User: The target is the UmuC domain of DNA polymerase IV from Legionella pneumophila subsp. pneumophila.

Target sequence: IIHIDMDCFYAAIEMRDFPELANKPIAVGGDAKRRGVIATCNYAARQFGIRSAMPTAHALKLCRELILRPVRMDVYQKESQYIRSLLTEYTDLIEPLSLDEAYLDVTESTQCQGSATWIAEEIRARIYQARQLTASAGIAPNKSLAKIASDWHKPNGQMVIRPEDVSAFVLDLPVRKLFGVG

Starting minibinder: ETFHDRIDRRLDRMNPVQQRLFMAFVLFLMAVRNREFGFALLTFRLFEDMERRIRTRGERDMYDRFLPRMRRVMRRHPREFARARRRAAAQ

Here is the predicted structure of the unmutated complex.
């Protein structure tokens, strides 16, 4: 199982489309005056403690220089469609979870000599080459571990949990990782 | 205060054995939700194995609270867990 997760999806698209925003703390979300919330933010903003689902007003208190971008859902949906069409080249067994993440079952795929790790590396490289967006991946014997693994080397990285390593990985797994911290 | 801050405080009140019991329980529920019954069985067995590490009343109380819940979930999926046990025995 491969879990593909786009890095800071909405924020990454805004930074791609508006290069002047690179290296600045940005977030995509609703207006503070309308009681909006943060949909996503880039890593510069995360360093101030800003998180998804946080009230926009609270995020602005954490970072006065935060640049708030309006949600451009039609653009994000178009990017998601392109990414999903790319995934279909590797397997028919795709479970989309949101616009920015999906599970792929590549157990019976013959591409990349049957290597799930190579498939994931190739997918991430092709997304970057075609769309100038980075993704992270987790490769594991099951979806639960693949999702955990995809977060391990984020951003723009991947991690494999081999079947023989599952028990040791679970025994040493920090509980905090189950709740998406990091 | 965020959801993550509440989780952090609760985890800070748990000793290492309690954290392992809680982790195994959460992974078990996650695996069942994803219909990954082989992994659910593995996490259940890791939970049961932690009984040998129990030393305090708090650890025992947590074990005794979570174990019946996991067993009830397993009884809701009898065919799936029977298959998982057969696959595990074949290894």
């Amino acid at each position: 199982i491969i879990h593909i997760d786009m890095d800071c999806f909405y924020a990454a698209i805004e930074m791609r489309d508006f290069p002047e925003l690179a290296n600045k703390p940005i977030a995509v979300g609703g207006d503070a005056k309308r009681r909006g919330v943060i949909a996503t933010c880039n890593y510069a903003a995360r360093q101030f403690g800003i998180r998804s689902a946080m009230p926009t007003a609270h995020a602005l208190k954490l970072c006065r220089e935060l640049i708030l971008r309006p949600v451009r859902m039609d653009v994000y949906q178009k990017e998601s469609q392109y990414i999903r069409s790319l995934l279909t080249e590797y397997t028919d067994l795709i479970e989309p979870l949101s616009l920015d993440e999906a599970y792929l079952d590549v157990t019976e795929s013959t591409q990349c000599q049957g290597s799930a790790t190579w498939i994931a590396e190739e997918i991430r490289a092709r997304i970057y080459q075609a769309r100038q967006l980075t993704a992270s991946a987790g490769i594991a014997p099951n979806k639960s571990l693949a999702k955990i693994a995809s977060d391990w080397h984020k951003p723009n990285g991947q991690m494999v949990i081999r079947p023989e390593d599952v028990s040791a990985f679970v025994l040493d797994l920090p509980v905090r990782k189950l709740f998406g911290v990091g | 205060e965020t959801f993550h801050d509440r989780i952090d405080r609760r985890l800070d009140r748990m000793n290492p054995v309690q954290q392992r019991l809680f982790m195994a329980f959460v992974l078990f529920l996650m695996a069942v939700r994803n219909r990954e019954f082989g992994f659910a069985l593995l996490t259940f067995r890791l939970f049961e194995d932690m009984e040998r590490r129990i030393r305090t009343r708090g650890e025992r109380d947590m074990y005794d609270r979570f174990l019946p819940r996991m067993r009830r979930v397993m009884r809701r999926h009898p065919r799936e867990f029977a298959r998982a046990r057969r696959r595990a025995a074949a290894q």

Advisor: Every structure and binding outcome here is a prediction, with no experiment behind it.

User: The first step is L to M at position 46, where the binder's third helix touches target V170. What's the binding outcome?

Advisor: No meaningful shift is predicted, so the starting design stays. Methionine keeps the contact and also reaches target L171, but the extra reach seems to add little.

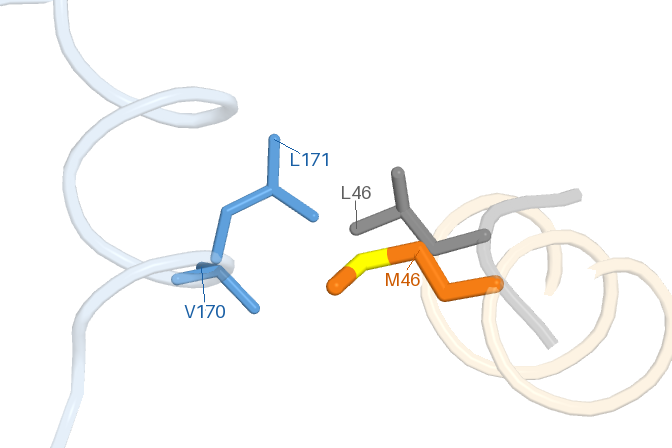
L to M at position 46 beside target V170 and L171, with the old side chain gray, the new one orange and target residues blue. Only one of the repeated predictions is pictured each time, with dashes for its possible hydrogen bonds; a bond that most other predictions lack is treated as absent in the text.

User: Binder A24, in the second helix, has no steady target contact. Is A to F at position 24 expected to be affinity-enhancing or affinity-reducing?

Advisor: It is expected to be enhancing, and the mutation is carried forward. The ring rests against target V170, and binder V26 gains contact with target F179. Phenylalanine probably covers nonpolar surface that alanine is too short to reach.

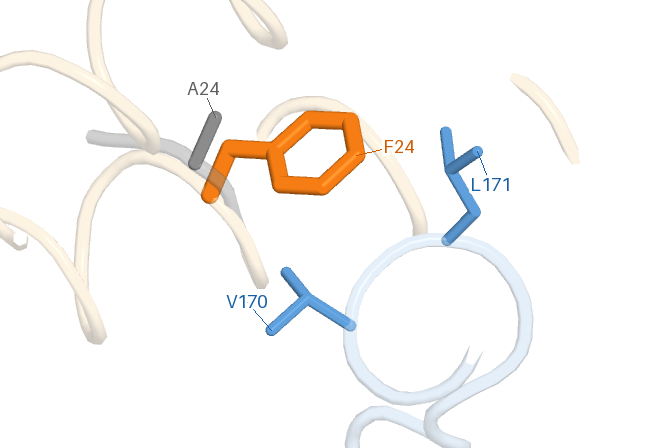
A to F at position 24, with target V170 and L171.

User: In the same helix, R20 hydrogen-bonds to the backbone of target L171 and L173. Should I prioritize R to W at position 20 when choosing which binders to make?

Advisor: No, deprioritize it; predicted binding falls. Tryptophan only grazes target L171, while binder Q19 and L46 lose contact with target V175 and L171, respectively. A rigid ring likely cannot replace arginine's flexible reach to the backbone.

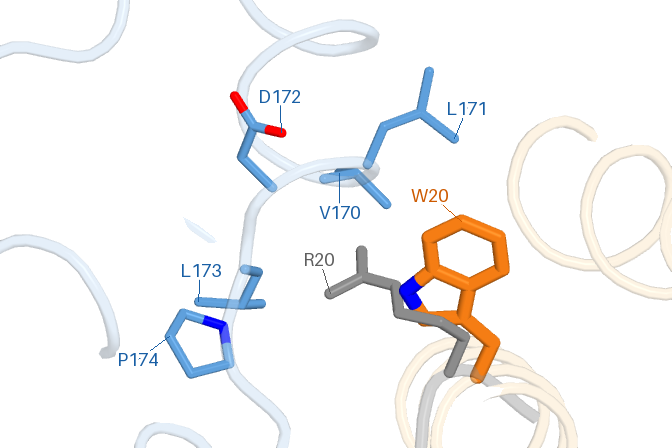
R to W at position 20, with target V170 through P174.

User: D8, in the binder's first helix, forms a salt bridge with target R176. Does D to E at position 8 leave binding unchanged?

Advisor: Yes, it is essentially unchanged in the prediction, so D8 stays. Glutamate keeps the bridge and adds contact with target V181, suggesting that side-chain length matters little here.

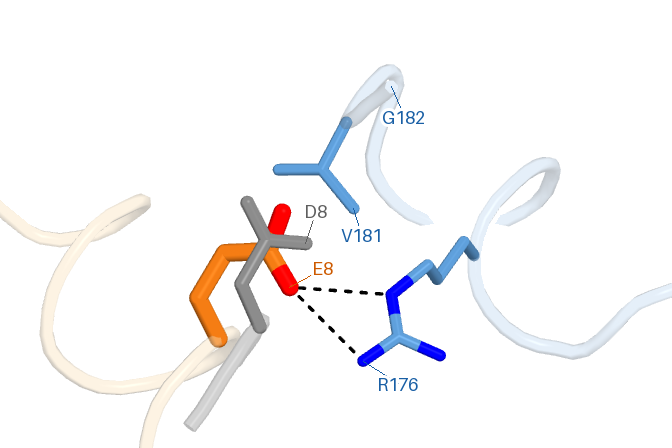
D to E at position 8, with target R176, V181 and G182.

User: F39, in the binder's third helix, nestles among target N142, S144, L145, V166 and V170. What's the binding outcome of F to Y at position 39?

Advisor: A large predicted reduction, so F39 stays. The binder can no longer be placed reliably, leaving the new contacts unknown. Perhaps this site has no room or partner for the added hydroxyl.

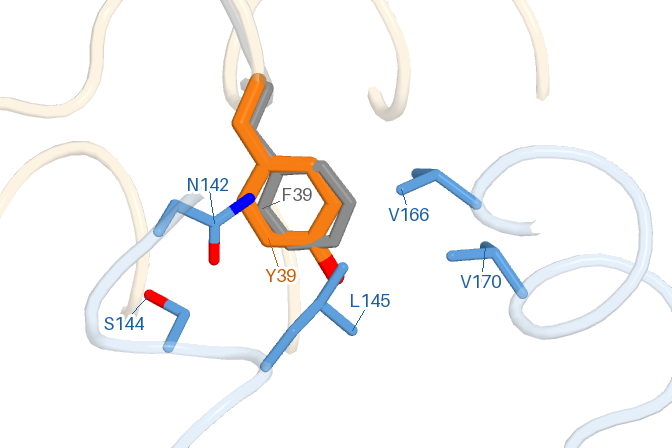
F to Y at position 39, with target N142, S144, L145, V166 and V170.

User: M23, in the binder's second helix, lies against target L173, V175 and L178. Is M to Y at position 23 expected to enhance or reduce affinity?

Advisor: It is expected to reduce it, so M23 stays. Tyrosine keeps those contacts, touches target V170 and hydrogen-bonds to its backbone. Elsewhere, binder M30 gains target L178, but binder F3 loses target F179. The bulky ring may shift how the helices sit, outweighing the new bond.

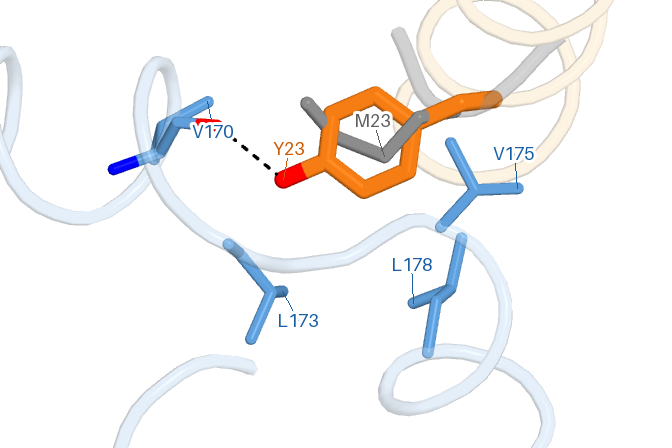
M to Y at position 23, with target V170, L173, V175 and L178.

User: L42, in the binder's third helix, just brushes target V166 and S167. Should I prioritize L to F at position 42?

Advisor: Yes, prioritize it; predicted binding rises, and it joins F24 in the best design so far. The ring settles against target S167 and V170, probably filling space that leucine leaves open.

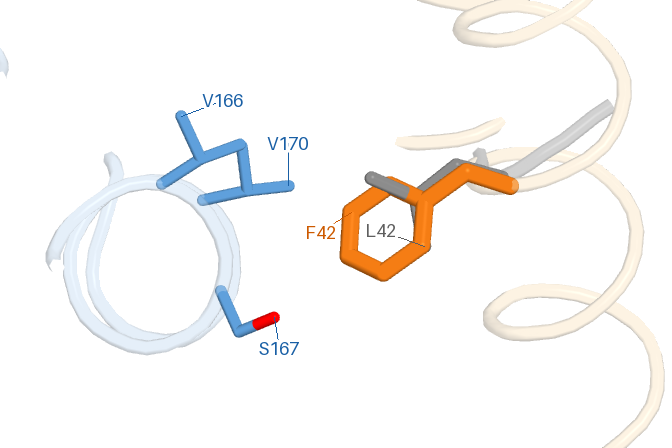
L to F at position 42, with target V166, S167 and V170.

User: Binder F39 now contacts target N142, S144, L145 and V170. Does F to L at position 39 leave binding unchanged?

Advisor: No, computed binding goes down, and F39 stays. Leucine only skims those residues. Binder E36 gains a contact with target S144, while binder N34 loses one with target K143. With tyrosine also disfavored, the site appears to need a full ring without a polar tip.

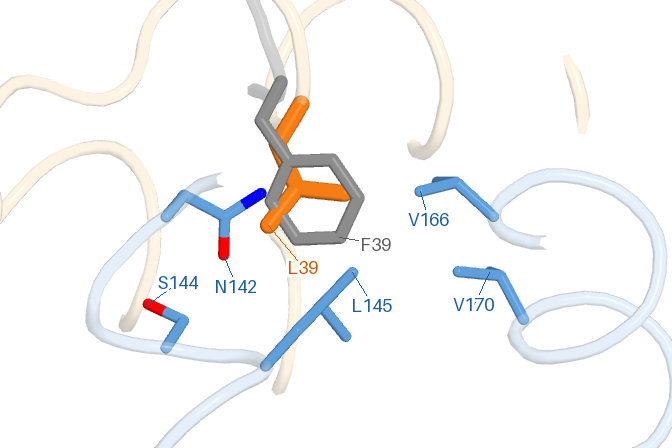
F to L at position 39, with target N142, S144, L145, V166 and V170.

User: With F42 in place, binder R20 hydrogen-bonds to the backbone of target L173. What's the binding outcome of R to W at position 20 now?

Advisor: A large predicted reduction, so R20 stays. Tryptophan again hardly reaches target L171, and a new contact between binder L27 and target L173 does not compensate. Losing the backbone hydrogen bond is the likely cost.

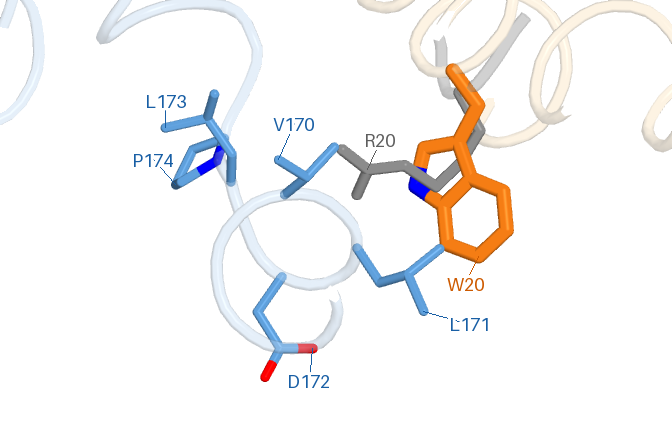
R to W at position 20, with target V170 through P174.

User: Binder D8 still pairs with target R176. In this design, is D to E at position 8 expected to be affinity-enhancing or affinity-reducing?

Advisor: It is expected to be neither, and is not kept. Glutamate again holds the salt bridge and touches target V181, so either acid seems to serve.

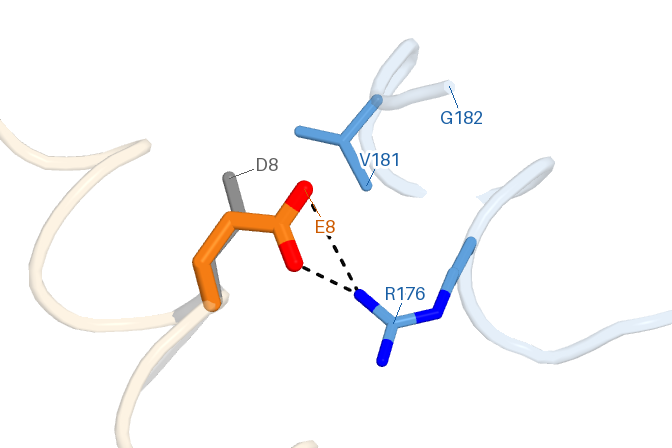
D to E at position 8, with target R176, V181 and G182.

User: Binder M23 still rests on target L173, V175 and L178. Should I prioritize M to A at position 23?

Advisor: There is no particular reason to; predicted binding is about the same, and M23 stays. Alanine makes only faint contact with those residues. Binder L27 trades target V170 for L173, binder Q19 leaves target V175, and binder H4 loses its hydrogen bond to the backbone of target F179. The position seems to tolerate lost bulk better than tyrosine's added bulk, perhaps because L27 partly fills in.

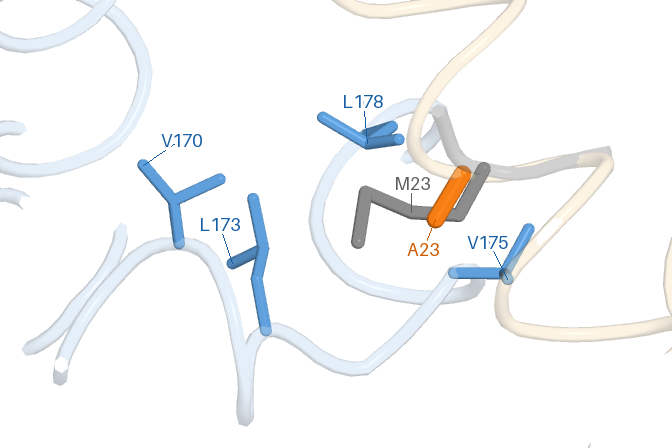
M to A at position 23, with target V170, L173, V175 and L178.

User: L11, in the binder's first helix, touches target V175 and R176. Does L to I at position 11 leave binding unchanged?

Advisor: No, modelled binding goes up, and I11 enters the best design so far. Isoleucine touches the same residues, and binder R20 loses its hydrogen bond to the backbone of target L173. The contacts don't explain the gain.

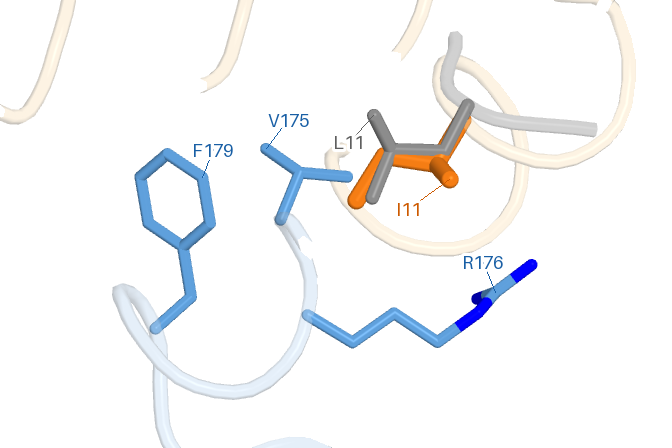
L to I at position 11, with target V175, R176 and F179.

User: E36, in a binder loop, lies against target N142 and K143. It hydrogen-bonds to the backbone of target K143 and S144, and to the S144 side chain. What's the binding outcome of E to H at position 36?

Advisor: A large predicted reduction, so E36 stays. No trustworthy bound arrangement emerges. A carboxylate can accept several hydrogen bonds at once, a network that histidine probably cannot reproduce.

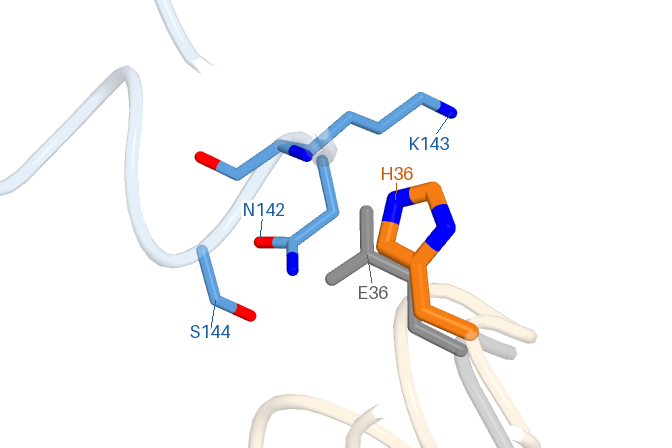
E to H at position 36, with target N142, K143 and S144.

User: F47, in the binder's third helix, makes no lasting target contact. Is F to L at position 47 expected to enhance or reduce affinity?

Advisor: It is expected to do neither, and F47 stays. Leucine doesn't engage the target either, which likely explains the indifference.

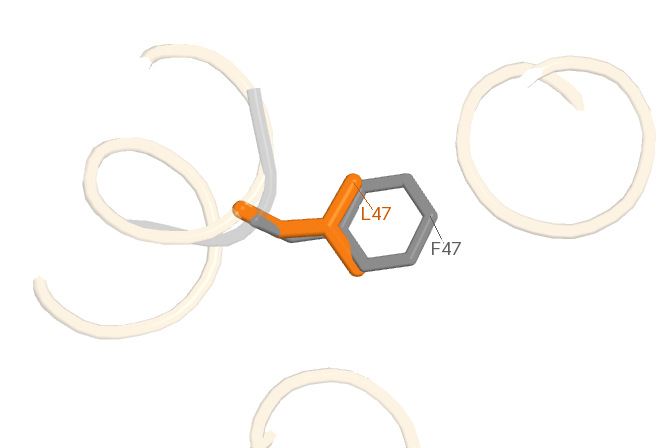
F to L at position 47, with no target residue near enough to draw.

User: V26, in the binder's second helix, meets target L178 and F179. Should I prioritize V to S at position 26?

Advisor: Not particularly; predicted binding holds level, so V26 stays. Serine keeps only the contact with target F179, suggesting that valine's contact with L178 contributes little.

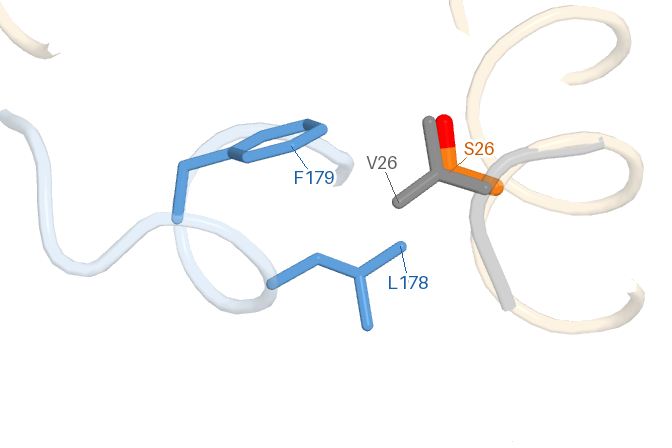
V to S at position 26, with target L178 and F179.

User: With I11 nearby, binder D8 retains its salt bridge to target R176. Does D to E at position 8 leave binding unchanged here?

Advisor: Yes, predicted binding is about the same, and D8 stays. This time glutamate only grazes target R176, and binder H4 loses contact with target V181. The bridge may be dispensable because binder D12 also pairs with R176.

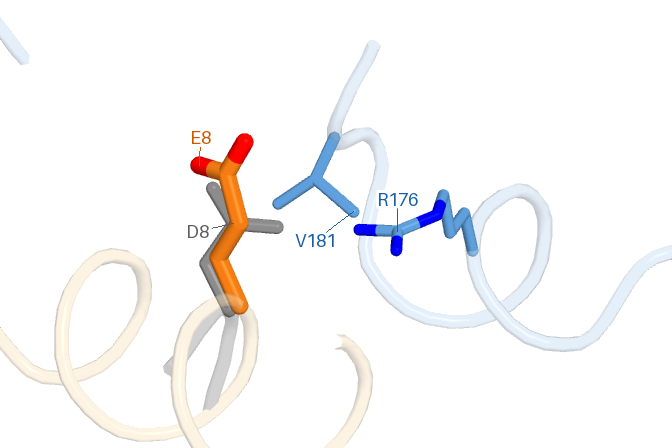
D to E at position 8, with target R176 and V181.

User: Which design is best overall?

Advisor: The one combining A to F at position 24, L to F at position 42 and L to I at position 11. Its predicted binding is far better than the starting design's, and its interface is modelled with confidence.

Final sequence: ETFHDRIDRRIDRMNPVQQRLFMFFVLFLMAVRNREFGFALFTFRLFEDMERRIRTRGERDMYDRFLPRMRRVMRRHPREFARARRRAAAQ

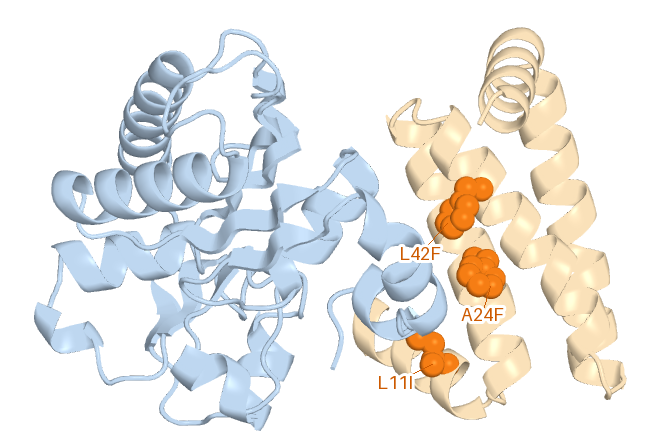
The final complex, with the target pale blue, the binder pale orange and side chains that differ from the start as orange spheres.

User: What does this target want from a binder?

Advisor: The predictions favor glutamate at binder position 36 to hydrogen-bond with target K143 and S144, phenylalanine at 39 to fit against target L145 and its neighbors, and arginine at 20 to reach the target backbone around L171. They also favor phenylalanines at binder positions 24 and 42, both against target V170, and isoleucine at 11 against target V175 and R176.

Binder D8 and D12 complement target R176, though glutamate does as well at 8. Taken singly, alanine at 23, serine at 26, methionine at 46 and leucine at 47 are also tolerated in the binder.

The predictions argue against tryptophan at 20, histidine at 36, tyrosine or leucine at 39, and tyrosine at 23. Here, new rings are favored where the old side chain falls short of the target, and disfavored where it already fits or makes hydrogen bonds.